# Mutational analysis of a nanobody against a tRNA-binding domain

A helix-borne glutamate, surrounded by polar side chains from the starting nanobody, marked the binding site on the tRNA-binding domain of the Lactobacillus acidophilus phenylalanine--tRNA ligase beta subunit. All structures and all effects on binding were computed rather than measured.

Target sequence: EEGLKKLVVGKVIDCEGVEGTHLHLTHVDVGEDEPLQIVCGAPNVAAGELVIVALHGARIAGNEKIKKGKIRGIESYGMICGLQEIGFSDSVVPEEFADGIYVFPEDADVKPGQDVY

Starting nanobody: EVQLVESGGGVVQPGGSLRLSCAASGFTFRRYYMYWYRQAAGIERELIAYIYNAEDKDYVDSVKGRFTISRDNSENTMYLQMNSLRAEDTGLYYCARPPSKNYVDFDPGEENRHWGQGTLVTVSS

In silico complex, binder last:
Amino acid sequence: EEGLKKLVVGKVIDCEGVEGTHLHLTHVDVGEDEPLQIVCGAPNVAAGELVIVALHGARIAGNEKIKKGKIRGIESYGMICGLQEIGFSDSVVPEEFADGIYVFPEDADVKPGQDVY
Amino acid sequence: EVQLVESGGGVVQPGGSLRLSCAASGFTFRRYYMYWYRQAAGIERELIAYIYNAEDKDYVDSVKGRFTISRDNSENTMYLQMNSLRAEDTGLYYCARPPSKNYVDFDPGEENRHWGQGTLVTVSS
């Protein structure tokens, strides 16, 4: 996808609900010394998943730039992406990912920190 | 293309009521948090309420008890019922959508949104 940069593979290390919301607080291994704290609104986020992470300064579909965020006093340092966020139209996105994030198959040949593009 | 169109603004006396609407298109409305912001003259635009559903919504203290946010996903429309209006509620009211369904923040001053054009609310005698 043209213009999409700073998208990397991540592994969700832990994932817990944020009370009073449908959000989850996650820590995601992106190939750095410390996991990256990310708040995610997807119904299908869970510990152990291999996912697409937009790092700070990344641009997602529509040329939207990802910034550090703050949710109920919780800082979020990136975004876990669905296929729509990386440029796929709803018509081609499999139903299992349509409302949430993309999850790589367990046997995918990808590693935390690897560029998605 | 993402479009948000506000309506329902107008002139009202203190103590009066107005109901604002935000018509959304170009995205799957039900999947997104939606926001109302307002901007008074000389002040930065600021978040006043947000909603995901009836059980996941909230308001800034200055409007709690007077304003009610709601949405109708079958009509792709968000609403703001404003009661007991005060002069300080005067301003331009915007609906907004976050940049992604999977990334949401509630920072009052955040500008990284898709915005509507705004609808003017004037509270004066």

Residues are numbered sequentially along each chain, without an antibody numbering scheme. Each candidate was a mutant of the working design, the best nanobody at that point.

## 1. N102H

N102H in CDR3 was predicted to impair binding severely. The asparagine had hydrogen-bonded to that glutamate, target E85, and to the backbone of target G100. The mutant could not be placed reliably, so it is only an inference that the larger ring failed to reproduce the amide's bonding geometry.

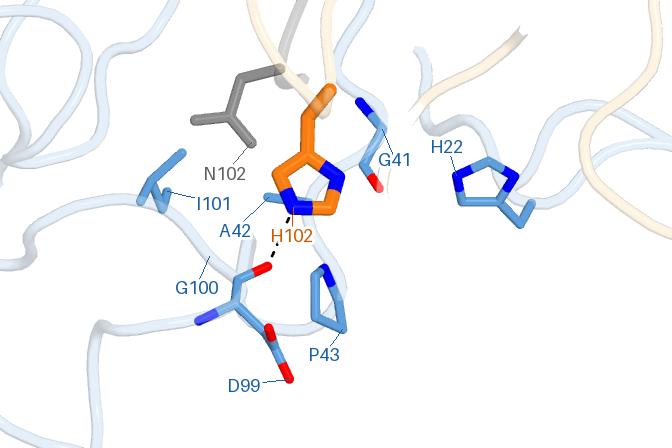
N102H, with the old side chain in gray, the new one in orange, and target residues including G41, D99 and G100 in blue. The close-ups each come from a single predicted structure, whose polar contacts are dashed; the text follows the consensus of the predictions, so the two can differ.

## 2. P99I

P99I, also in CDR3, was predicted to diminish binding. The proline had rested against target E64. No dependable model of the isoleucine complex emerged, leaving its contacts unknown.

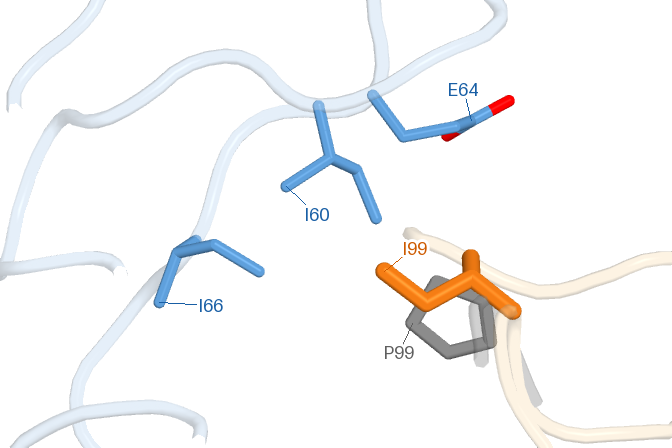
P99I with target I60, E64 and I66.

## 3. D105V

The CDR3 mutation D105V was predicted to boost binding greatly and entered the working design. Aspartate had touched only target I71, whereas valine lay along G69, K70 and I71. A small nonpolar side chain probably suited this stretch because it could cover the surface without the cost of stripping water from a charge. Nanobody Y50 also gained contact with target I71, although nanobody K101 lost its salt bridge to target E85.

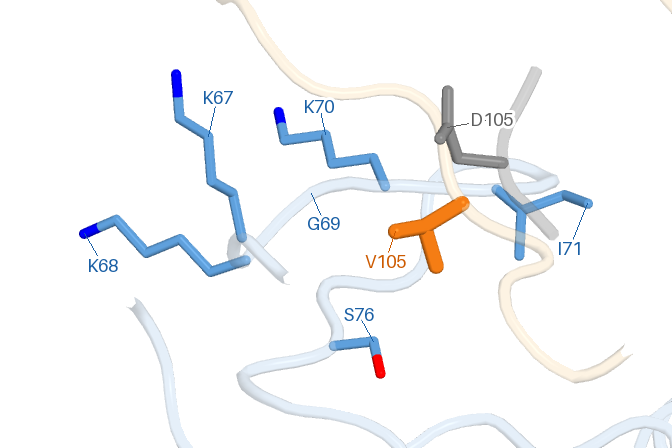
D105V with target G69, K70, I71 and S76.

## 4. K101Q

Predicted binding was essentially unchanged by K101Q in CDR3, and lysine was retained. Glutamine kept the main-chain hydrogen bond to target E85, lost contact with target Q84, and bonded to the target backbone at A98 instead of G100. The positive charge therefore appeared dispensable when another flexible hydrogen-bond donor took its place.

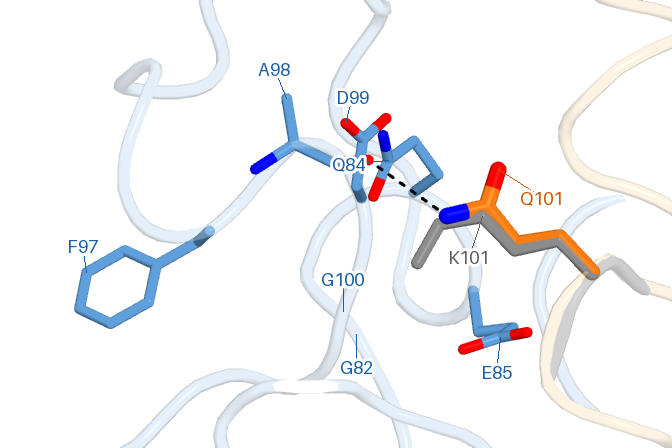
K101Q with target Q84, E85, A98 and G100.

## 5. Y103F

Y103F was predicted to diminish binding sharply. This CDR3 tyrosine had lain against target I66, K67 and M79 and hydrogen-bonded to the K67 backbone. The candidate yielded no trustworthy pose, but phenylalanine lacks only the hydroxyl, which suggested that this group anchored the ring.

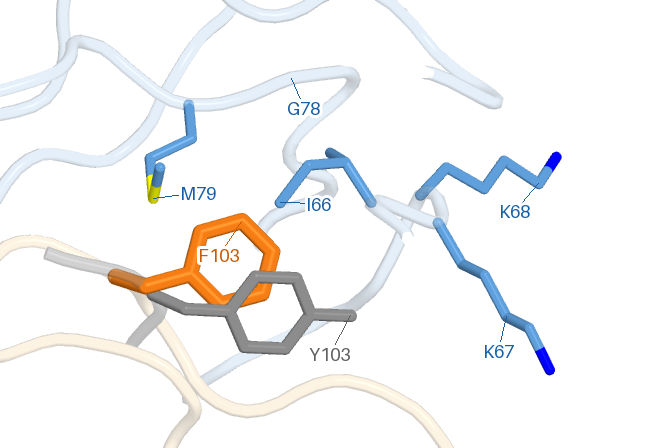
Y103F with target I66, K67 and M79.

## 6. V105T

V105T was predicted to impair binding, so valine stayed. Threonine has nearly the same shape and touched the same target residues, G69, K70 and I71. Together with the aspartate result, this pointed to a preference for nonpolar surface here, although contacts with target H22 and R72 also changed.

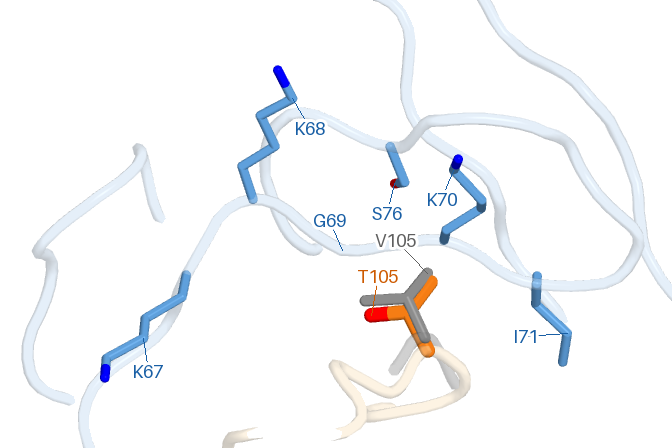
V105T with target G69, K70 and I71.

## 7. Y103W

Enlarging the ring through Y103W was predicted to diminish binding. Tryptophan preserved the packing against target I66, K67 and M79 and reached K65 as well, but the hydrogen bond to the K67 backbone disappeared. As with phenylalanine, aromatic surface seemed unable to replace a well-placed hydroxyl.

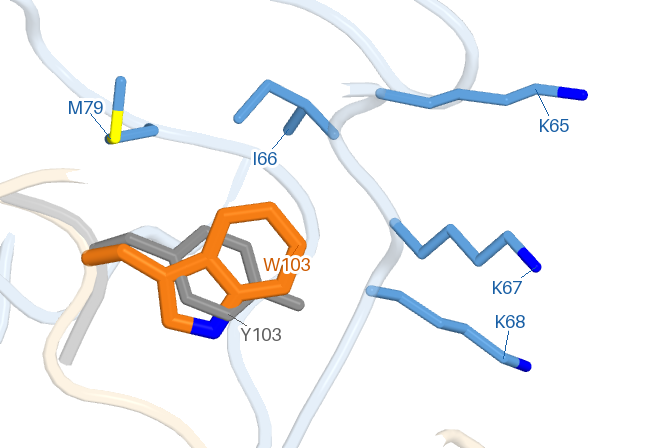
Y103W with target K65, I66, K67 and M79.

## 8. P99A

The P99A mutation was predicted to impair binding. Alanine still touched target E64, but that glutamate lost its salt bridge with nanobody R97 and its hydrogen bond with nanobody H114. Since both alanine and the bulkier isoleucine fell short, proline may have served mainly to hold CDR3 in shape.

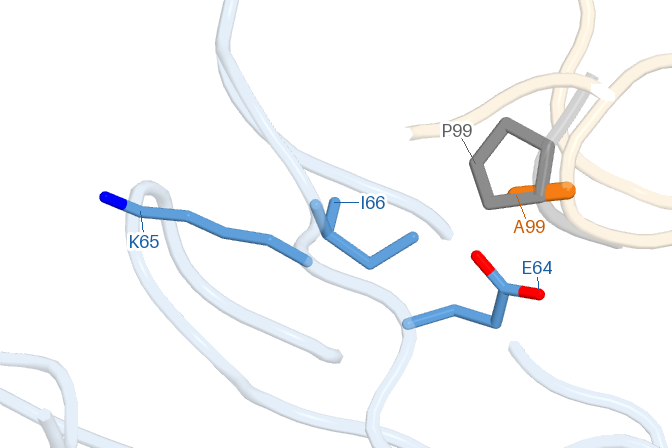
P99A with target E64, K65 and I66.

## 9. K101W

K101W was predicted to impair binding heavily. Tryptophan gave up lysine's hydrogen bond to the target G100 backbone, packed against target G41, A42, E85 and G100, and hydrogen-bonded to E85. The nanobody shifted, and its R31 lost salt bridges to target D90 and D99. The bulky ring apparently made room for itself at the expense of the wider interface.

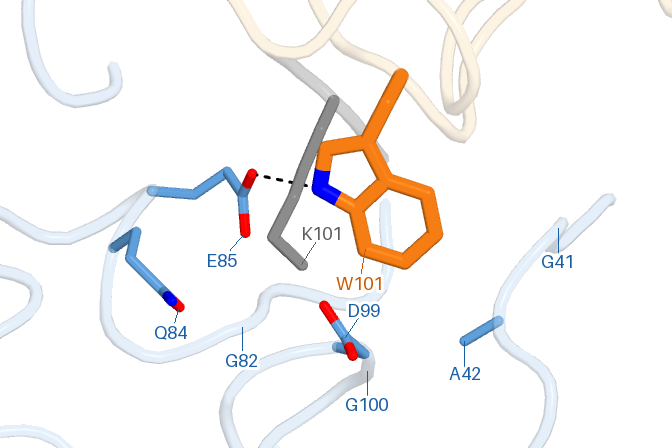
K101W with target G41, A42, E85 and G100.

## 10. K101P

Proline at the same position, K101P, was predicted to diminish binding greatly. It only grazed target E85, and the hydrogen bonds to E85 and the target G100 backbone were gone. Proline has neither a backbone NH nor a polar side chain, which plausibly explains why it failed where glutamine was tolerated.

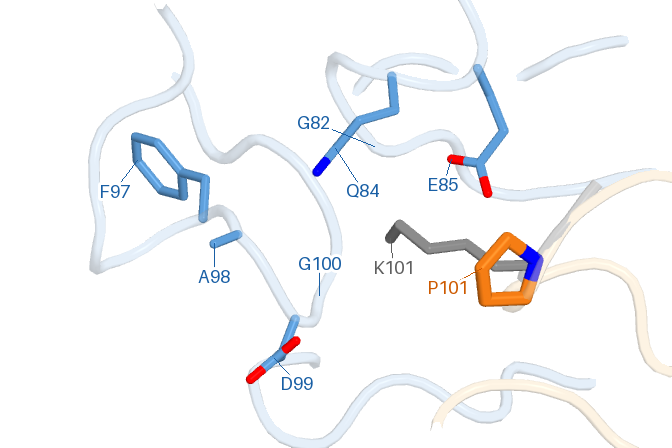
K101P with target Q84, E85 and G100.

## 11. D56R

In CDR2, D56R was predicted to improve binding slightly and joined D105V in the working design. Aspartate had contacted target T21 and H22, bonding to the H22 backbone. The longer arginine stayed against H22 and donated hydrogen bonds to the target backbone at G41 and D99. Losses elsewhere, including hydrogen bonds from nanobody Y50 and K57 to target R72, may have limited the gain.

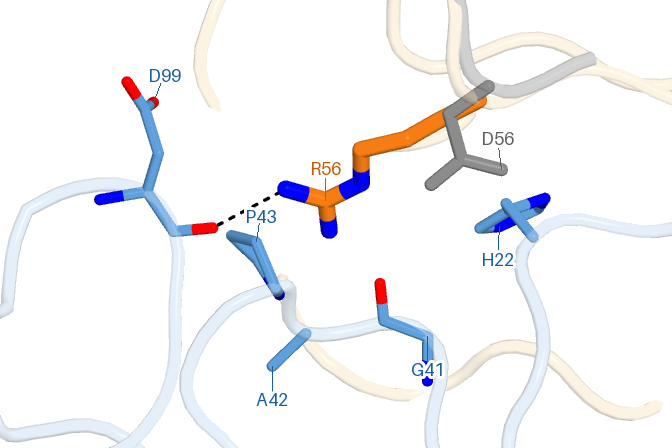
D56R, with the old nanobody laid onto the new pose, beside target H22, G41 and D99.

## 12. D107Y

D107Y in CDR3 was predicted to diminish binding. Aspartate had scarcely reached target K67, whereas tyrosine packed against it. Nanobody R31, however, lost its contact with target A98 and its salt bridge to target D99. The local contacts alone did not explain the decline.

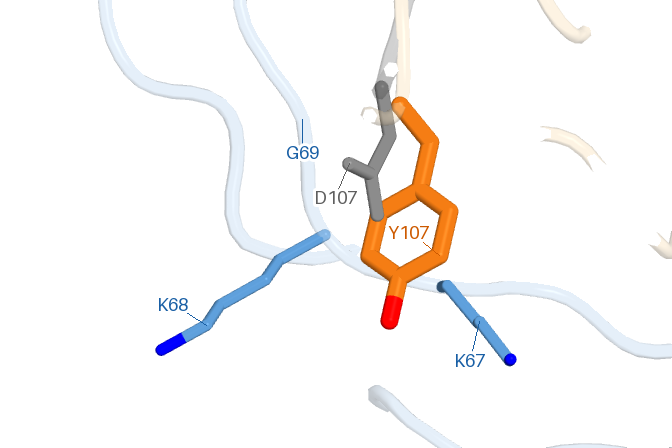
D107Y with target K67, K68 and G69.

## 13. D58T

The CDR2 mutation D58T was predicted to impair binding severely. Aspartate had formed a salt bridge with target R72, which neutral threonine could only rest against. Loss of that charge pair was the likeliest cause, although the salt bridge between nanobody R97 and target E64 also broke.

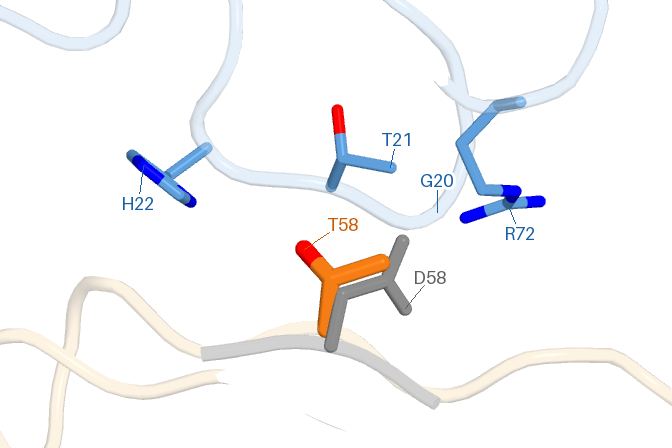
D58T with target T21, H22 and R72.

## 14. F106D

F106D in CDR3 was predicted to boost binding and was adopted. Both residues made the same backbone-to-backbone hydrogen bond with target K70, and nanobody V104 lost contact with target L23, so the contacts did not account for the gain. Aspartate may have been better suited than an idle hydrophobic ring to this lysine-rich part of the target.

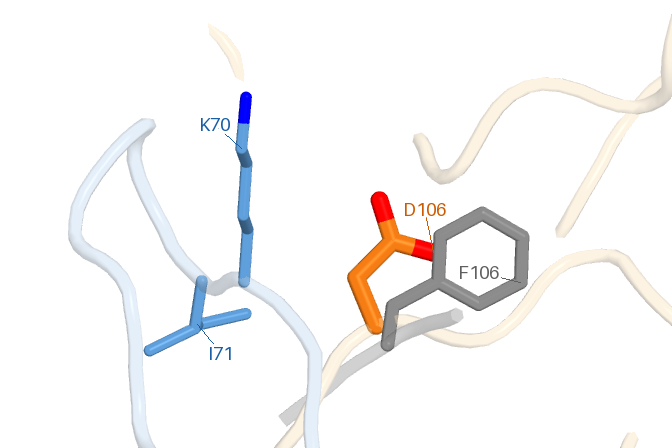
F106D with target K70 and I71.

## Final design and interface preferences

The best design carried D56R/D105V/F106D. Its interface was modelled with confidence, and the mutations together were predicted to improve binding greatly over the starting nanobody.

Final sequence: EVQLVESGGGVVQPGGSLRLSCAASGFTFRRYYMYWYRQAAGIERELIAYIYNAERKDYVDSVKGRFTISRDNSENTMYLQMNSLRAEDTGLYYCARPPSKNYVVDDPGEENRHWGQGTLVTVSS

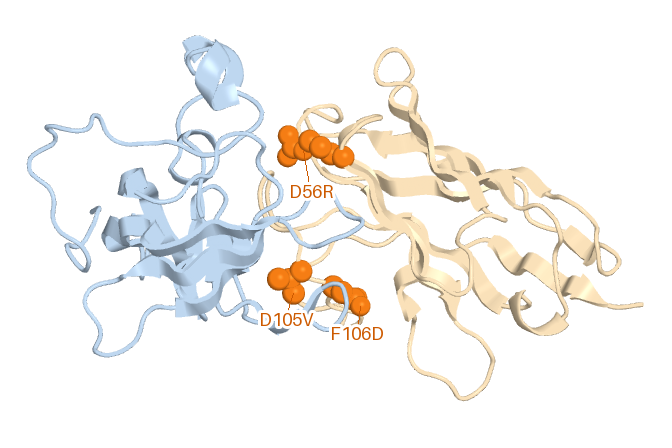
The final complex, with the target in pale blue, the nanobody in pale orange and the side chains changed by D56R/D105V/F106D as orange spheres.

The predictions favored a CDR3 that met target E85 and the G100 backbone with precise hydrogen bonds, using asparagine at nanobody position 102 and a flexible donor, lysine or glutamine, at 101. They also favored proline at 99, tyrosine at 103 to bond with the target K67 backbone, nonpolar valine at 105 against target G69 and K70, and aspartate over phenylalanine at 106. In CDR2, they favored a negative charge at 58 opposite target R72 and, slightly, arginine at 56 beside target H22.

The changes to avoid were tryptophan or proline at 101, histidine at 102, polar side chains at 105, tyrosine at 107, and loss of the proline at 99, the hydroxyl at 103 or the charge at 58. Larger aromatic side chains added contact, yet each diminished predicted binding while existing hydrogen bonds or salt bridges were lost.